User: The target is protein adenylyltransferase.

Target sequence: MTDTHTPSGTESTDTRSSELDRDNIDMIKSVVNPILKEHGVKRAGLFGSFVRDEAGEGSDVDLLVELDDDVSLLDIAHIKGELEEALGLKVDLVEYSAIDPRLRERILAEEVVIL

Starting binder sequence: PPSQKEFIDEYLRRFRESDADDALAAAKTLISDMKKVFGEDANIDKRYVYRQFSSLMRLKKLQ

Predicted structure:
Amino acid sequence: MTDTHTPSGTESTDTRSSELDRDNIDMIKSVVNPILKEHGVKRAGLFGSFVRDEAGEGSDVDLLVELDDDVSLLDIAHIKGELEEALGLKVDLVEYSAIDPRLRERILAEEVVIL
Amino acid sequence: PPSQKEFIDEYLRRFRESDADDALAAAKTLISDMKKVFGEDANIDKRYVYRQFSSLMRLKKLQ
């Protein structure tokens, strides 16, 4: 996995770690986005261990979503189930409007918008 | 006599103090129990209930 995308500048950057983060995020995005679009979701982001490069074996995928007010609890259950089946990992769905105030700044600061 | 809010707060407390890790299942259980107490036609904000468990589960994961 040692792709050199060497810029014509500094070579001492932690390129391997950044590429792993991007690869994980790109993989999650490629699986998640079609499912979210199918359900009418237009804004989503990743946060948590996958974006902080702290993901271990079996880590949950932490996903922020913007859901319209007419989305039912049953709809949320279906979205979560489809995402989990497709990813093979547990998915923690958090609405942007429901982020705990004690965590809001940290979560939004680390968020990687995917949709 | 317990209000809807008091019912929700008690179930959130139980969820916080347990090793439960399924916010959706917890929300469904609370909603079912609230209907038994407040009536099948009670105006229950189901999405608000789920949001409370989802937020609390996130806090539990970080603790």
């Amino acid at each position: 996995m040692t792709d050199t995308h060497t810029p014509s500048g500094t070579e001492s950057t932690d390129t391997r770690s950044s590429e792993l983060d991007r690869d994980n995020i790109d993989m999650i995005k490629s699986v998640v986005n079609p499912i979210l679009k199918e359900h009418g979701v237009k804004r989503a982001g990743l946060f948590g261990s996958f974006v902080r490069d702290e993901a271990g074996e079996g880590s949950d995928v932490d996903l922020l979503v913007e859901l319209d007010d007419d989305v039912s609890l049953l709809d949320i259950a279906h979205i979560k189930g489809e995402l989990e089946e497709a990813l093979g990992l547990k998915v923690d769905l958090v609405e942007y409007s429901a982020i705990d105030p004690r965590l809001r700044e940290r979560i939004l600061a680390e968020e990687v918008v995917i949709l | 006599p317990p209000s809807q809010k008091e019912f929700i707060d008690e179930y959130l407390r139980r969820f916080r103090e347990s090793d439960a890790d399924d916010a959706l299942a917890a929300a469904k259980t609370l909603i079912s129990d609230m209907k038994k107490v407040f009536g099948e036609d009670a105006n229950i904000d189901k999405r608000y209930v789920y949001r409370q468990f989802s937020s609390l589960m996130r806090l539990k994961k970080l603790q």

Advisor: All structures and binding effects here are computational predictions, not experimental measurements.

User: After mutating the binder's leucine 62 to tyrosine, does predicted binding go down?

Advisor: No, it goes up sharply. The starting binder cannot be placed reliably on the target, whereas Tyr62, in helix 3, hydrogen-bonds to the target's Arg52 and Glu110 and rests against Leu103, Arg106 and Ile107. A ring tipped with a hydroxyl probably suits this greasy patch with charged edges. This becomes the working design.

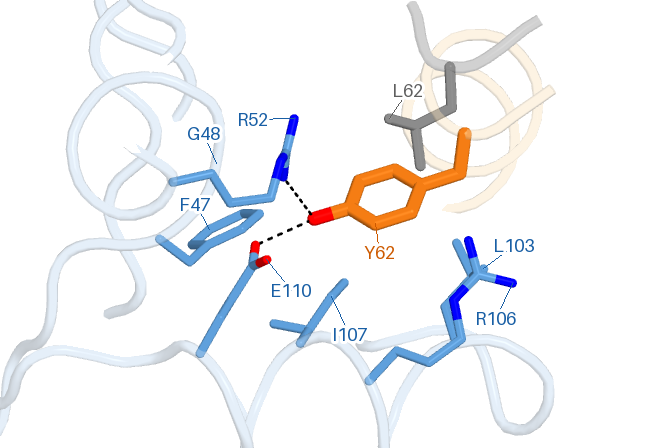
Leucine 62 to tyrosine, with the old side chain gray, the new one orange, and target residues including Arg52, Leu103 and Glu110 blue. The close-ups each come from a single predicted structure, whose polar contacts are dashed; the description keeps to bonds found in a majority of the models.

User: Say whether arginine 58 to lysine raises binding.

Advisor: It doesn't; predicted binding is about flat. Either side chain at this helix 3 position forms salt bridges with the target's Asp62 and Asp92 and touches Phe47. Lysine trades packing against Leu103 and Ile107 for Asp92 and Val94, apparently an even exchange. The working design keeps Arg58.

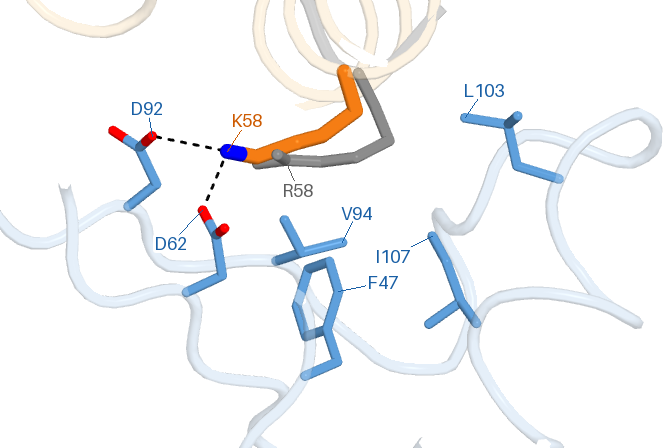
Arginine 58 to lysine, with target Phe47, Asp62 and Asp92.

User: Does leucine 24 to tyrosine leave binding intact?

Advisor: No, it impairs predicted binding. Leu24, in helix 2, lies against the target's Leu73 and Ala77. Tyrosine meets the same residues, so the contacts don't explain the loss, though the ring may fit less comfortably. Leu24 stays.

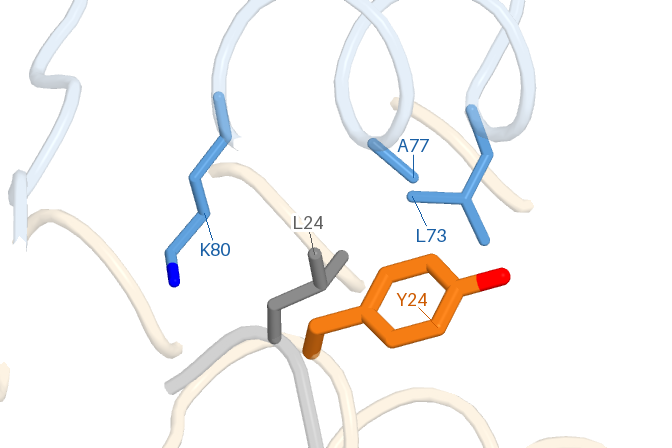
Leucine 24 to tyrosine, beside target Leu73, Ala77 and Lys80.

User: Does binding survive leucine 24 to arginine?

Advisor: No, it is predicted to weaken greatly, and the binder no longer has a dependable placement. Arginine would bring a charge to the target's nonpolar Leu73 and Ala77, near the positive Lys80, which is a plausible cause. The mutation is dropped.

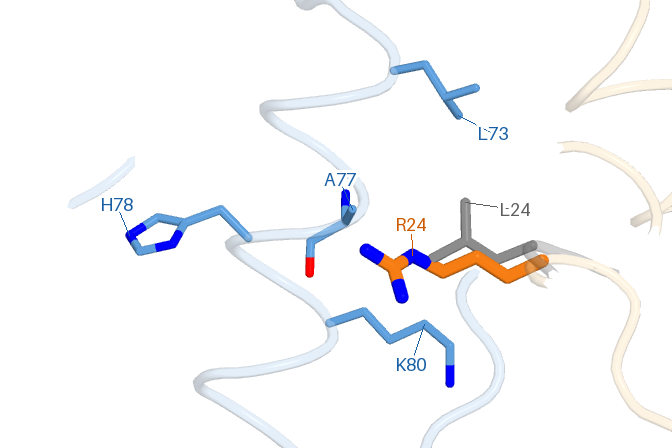
Leucine 24 to arginine, overlaid on the earlier design's pose, with target Leu73, Ala77, His78 and Lys80.

User: Any binding penalty from aspartate 21 to asparagine together with arginine 47 to asparagine?

Advisor: Yes, a large predicted penalty, with the bound arrangement left uncertain. In the working design, the loop residue Asp21 makes a salt bridge and a backbone hydrogen bond with the target's Lys90. Arg47, in helix 3, pairs with the target's Glu95, touches Ile76 and hydrogen-bonds to the backbone of Asp68 and Val71. Neutral asparagine cannot form salt bridges, but this step alone can't apportion the loss. Neither mutation is kept.

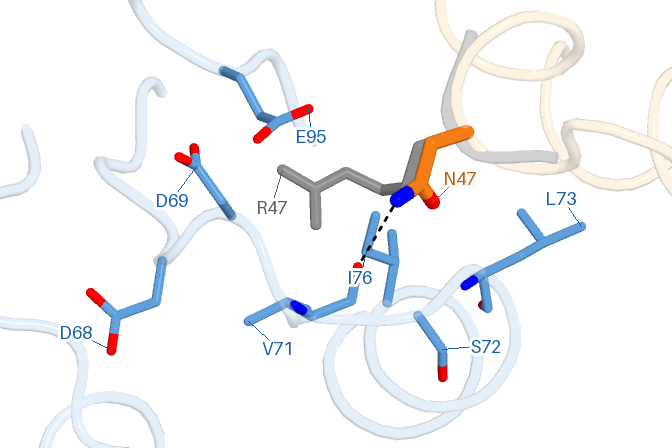
Arginine 47 to asparagine, with target Asp68, Val71, Ile76 and Glu95.

User: Is binding lost with lysine 46 to glutamate plus leucine 56 to valine?

Advisor: No, the predictions show a gain. Both sit in helix 3. Position 46 touches the target's Leu73 before and after, and position 56 has no consistent contact either way. Elsewhere, binder Arg51 settles against target Glu95 and binder Tyr62 against target Phe47, while binder Arg58 leaves target Leu103. These shifts don't clearly explain the gain, and neither mutation can be credited alone. Both enter the working design.

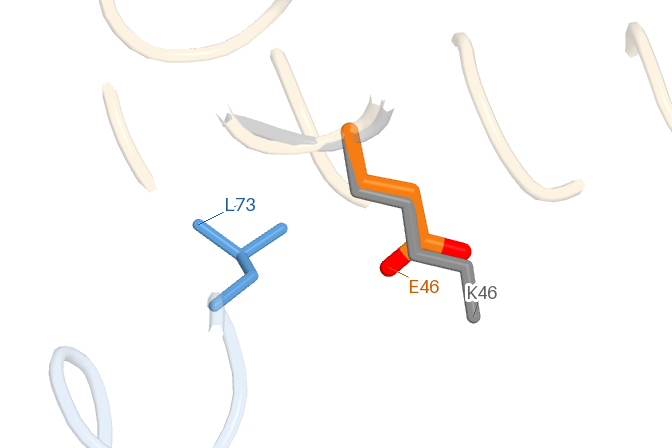
Lysine 46 to glutamate, next to target Leu73.

User: After mutating aspartate 21 to phenylalanine, does predicted binding go down?

Advisor: Yes, it goes down. In the current working design Asp21 has no lasting target contact, and phenylalanine only grazes the target's Lys90. Binder Tyr62 also loses touch with target Phe47. A large nonpolar ring on this loop probably finds little to bury itself against. Asp21 stays.

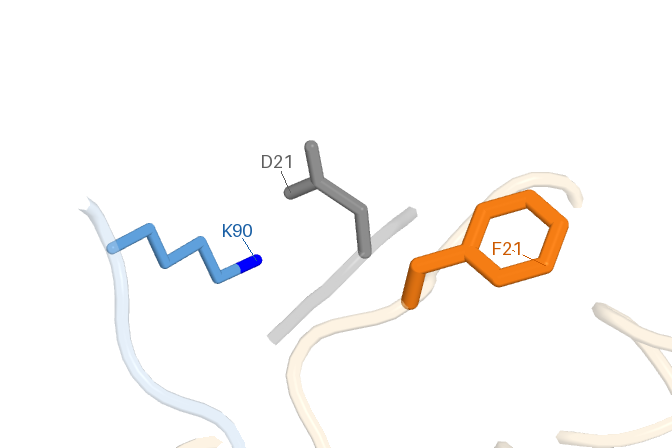
Aspartate 21 to phenylalanine, near target Lys90.

User: Say whether arginine 47 to asparagine, on its own, raises binding.

Advisor: It doesn't; it lowers predicted binding greatly and leaves no trustworthy model of the complex. Asparagine seems too short to replace arginine's hydrogen bonds to the target backbone at Asp68 and Val71, and it has no charge to offer Glu95. This mutation could by itself account for the earlier paired loss. Arg47 is retained.

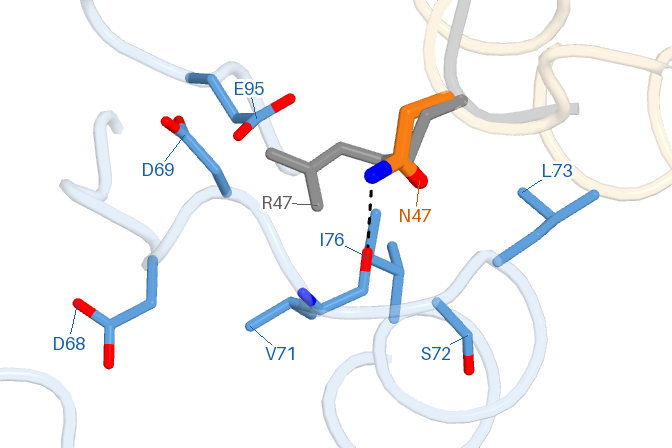
Arginine 47 to asparagine as a single mutation, with target Asp68, Val71 and Glu95.

User: Does tyrosine 62 to valine leave binding intact?

Advisor: No, it severely impairs modelled binding. Tyr62 spans the target's Phe47, Leu103, Arg106 and Ile107 and hydrogen-bonds to Glu110, while valine reaches only Leu103. The lost coverage is the likely cost, and the working design keeps tyrosine.

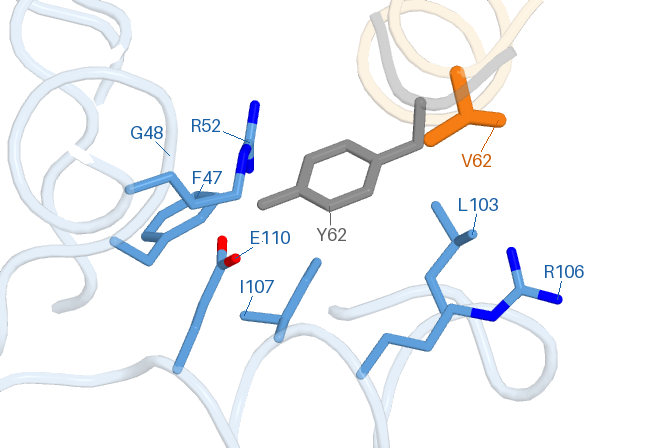
Tyrosine 62 to valine, with target Phe47, Leu103, Arg106, Ile107 and Glu110.

User: Does binding survive leucine 24 to tyrosine in the current working design?

Advisor: No, predicted binding weakens, this time by a wide margin. Leu24 now touches the target's Lys80 as well as Leu73 and Ala77, and tyrosine gives up Lys80. The packing of binder Arg51 on target Glu95 and binder Tyr62 on target Phe47 also goes, although binder Arg47 gains hydrogen bonds to the target backbone. The bulkier ring may shift the whole binder. Leu24 stays.

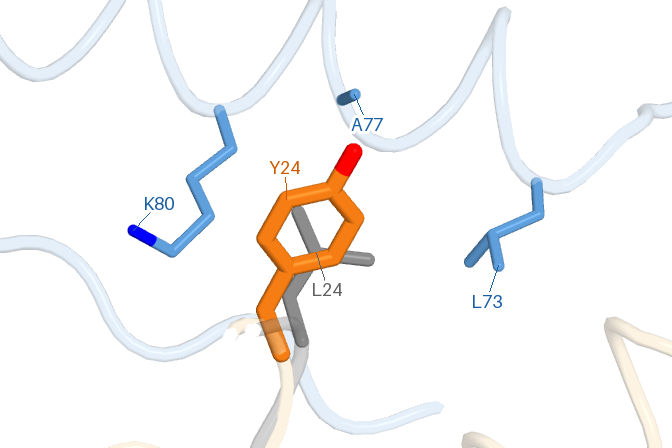
Leucine 24 to tyrosine in the updated design, with target Leu73, Ala77 and Lys80.

User: Any binding penalty from leucine 59 to tyrosine?

Advisor: Yes, a predicted penalty. Both side chains at this helix 3 position lie against the target's Asp100, Arg102 and Leu103. Elsewhere, binder Met57 picks up target Asp92 and binder Arg51 loses its packing on target Glu95. The contacts offer no clear cause, and Leu59 is kept.

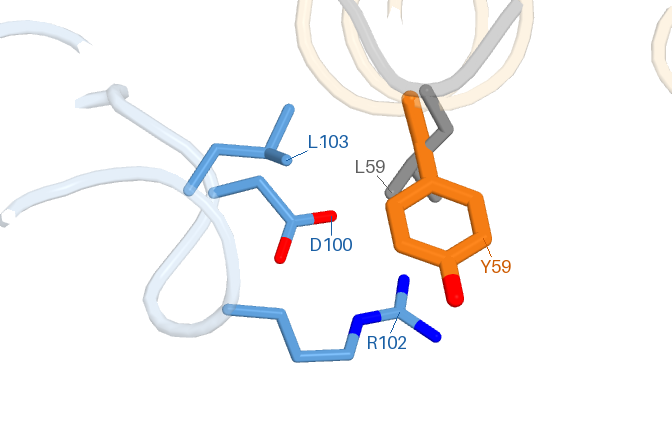
Leucine 59 to tyrosine, beside target Asp100, Arg102 and Leu103.

User: Is binding lost with tyrosine 62 to serine?

Advisor: Yes, computed binding declines. Serine touches only the target's Leu103. It has a hydroxyl, but apparently lacks the length to deliver it to Glu110 or to cover Phe47, Arg106 and Ile107. Tyr62 stays.

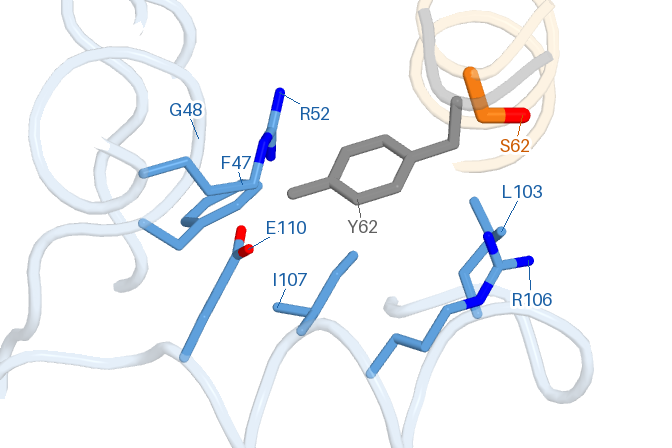
Tyrosine 62 to serine, with target Phe47, Leu103 and Glu110.

User: After mutating lysine 61 to tyrosine, does predicted binding go down?

Advisor: Yes, it falls. Lys61, in helix 3, forms salt bridges with an acidic cluster on the target, made of Asp60, Asp62 and Asp92. Tyrosine makes no persistent contact there, which suggests that the cluster prefers a flexible, positive side chain. The mutation is dropped.

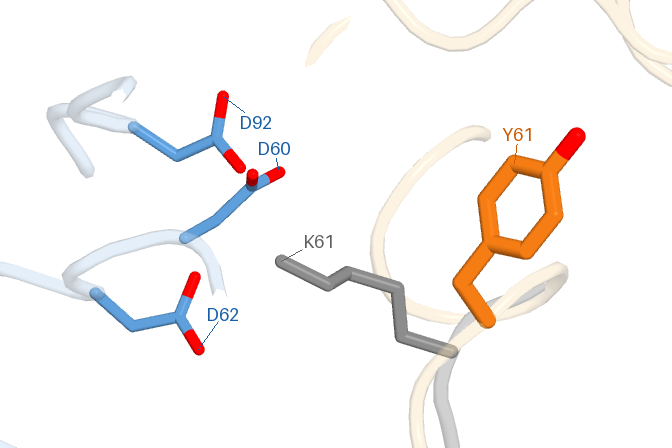
Lysine 61 to tyrosine, with target Asp60, Asp62 and Asp92.

User: Say whether changing tyrosine 62 back to leucine raises binding.

Advisor: It doesn't; it lowers predicted binding. Like valine and serine, leucine holds on to only the target's Leu103 and loses the hydrogen bond to Glu110. Being nonpolar seems insufficient without tyrosine's reach and polar tip, so Tyr62 remains.

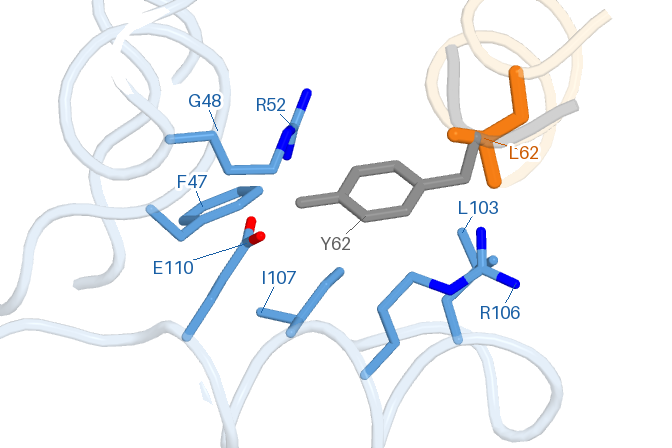
Tyrosine 62 to leucine, with target Leu103, Arg106, Ile107 and Glu110.

User: Does arginine 58 to leucine leave binding intact?

Advisor: Yes, and it greatly improves predicted binding. Arg58 lies against the target's Phe47, Val94 and Ile107 and pairs with Asp92. Leucine gives up that salt bridge and nestles against Phe47 and Ile99.

Its neighbours adjust too. Binder Ser55 moves its hydrogen bond from target Asp100 to the backbone of Ala98, binder Met57 touches target Asp92, and binder Tyr62 gains a backbone hydrogen bond to target Arg106. Since lysine is no better than arginine here, this largely nonpolar spot probably prefers a compact hydrophobic side chain to a long charged one. Leu58 joins the working design.

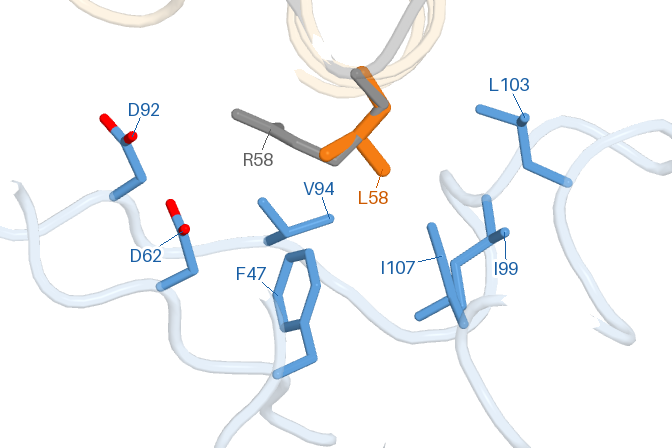
Arginine 58 to leucine, with target Phe47, Asp92, Val94 and Ile99.

User: Does binding survive leucine 24 to valine combined with tyrosine 50 to threonine?

Advisor: No, it is predicted to weaken. Val24 keeps the target's Ala77 and Lys80 but misses Leu73. In helix 3, Thr50 still touches target Leu73 but loses tyrosine's contact with Ile76 and its hydrogen bond to the Leu93 backbone. Both smaller side chains cover less surface, and new contacts elsewhere, such as binder Lys28 on target Leu73, apparently don't compensate. Either mutation could be responsible, and neither is kept.

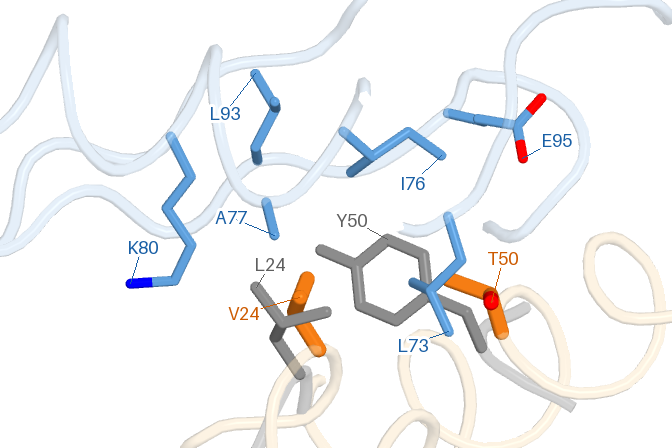
Leucine 24 to valine and tyrosine 50 to threonine, with target Leu73, Ile76, Ala77, Lys80 and Leu93.

User: Any binding penalty from serine 55 to histidine?

Advisor: Yes, the predictions show a penalty. Ser55, in helix 3, hydrogen-bonds to the target backbone at Ala98, whereas histidine leans on Asp100 and bonds to it instead. Binder Tyr62 also loses its backbone hydrogen bond to target Arg106 and its packing against Glu110. The larger side chain may keep the helix from seating as closely. Ser55 stays.

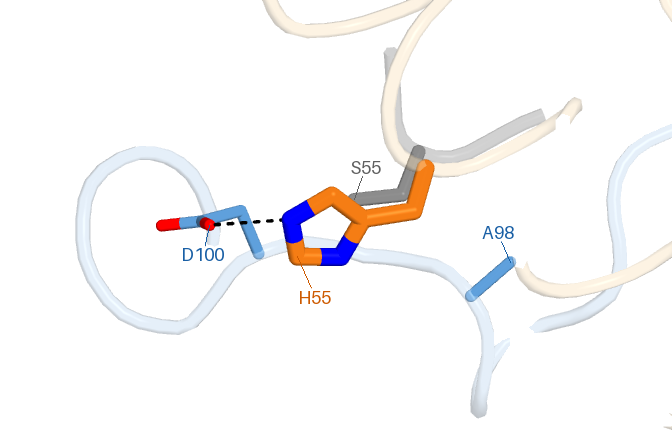
Serine 55 to histidine, with target Ala98 and Asp100.

User: Which design comes out best overall?

Advisor: The working design carrying leucine 62 to tyrosine, lysine 46 to glutamate, leucine 56 to valine and arginine 58 to leucine. It is predicted to bind far better than the start, and its interface is modelled with confidence.

Final sequence: PPSQKEFIDEYLRRFRESDADDALAAAKTLISDMKKVFGEDANIDERYVYRQFSSVMLLKKYQ

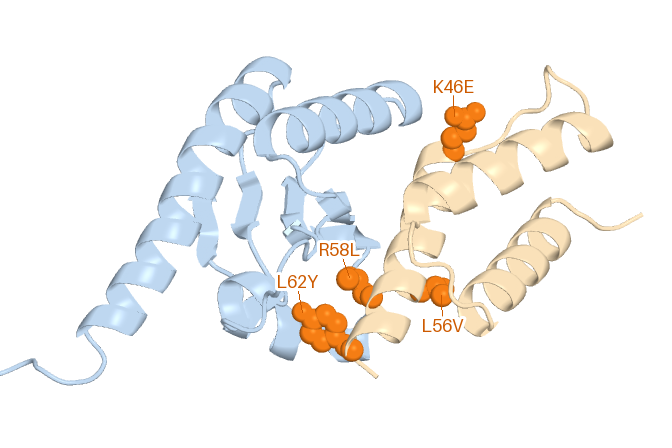
The whole final complex, with the target pale blue, the binder pale orange and the side chains that differ from the start as orange spheres.

User: What does this target want from a binder?

Advisor: The predictions favor an interface carried mainly by helix 3. Binder Leu58, Leu59 and Tyr62 cover the nonpolar surface around the target's Phe47, Ile99, Leu103 and Ile107, with tyrosine also reaching Glu110. Positive side chains are favored at binder position 47, where arginine meets target Glu95 and a loop backbone, and at 61, where lysine meets target Asp62 and Asp92. A small hydrogen-bonding residue suits position 55. Binder Leu24 and Tyr50 cover the target helix around Leu73, though the evidence for Tyr50, as for Glu46 and Val56, comes only from paired mutations.

The predictions argue against shortening binder Arg47 or Tyr62, placing arginine at 24, or putting aromatic rings at 21, 24, 55, 59 or 61. At 58 they favor nonpolar packing over a positive charge, even at the price of a salt bridge.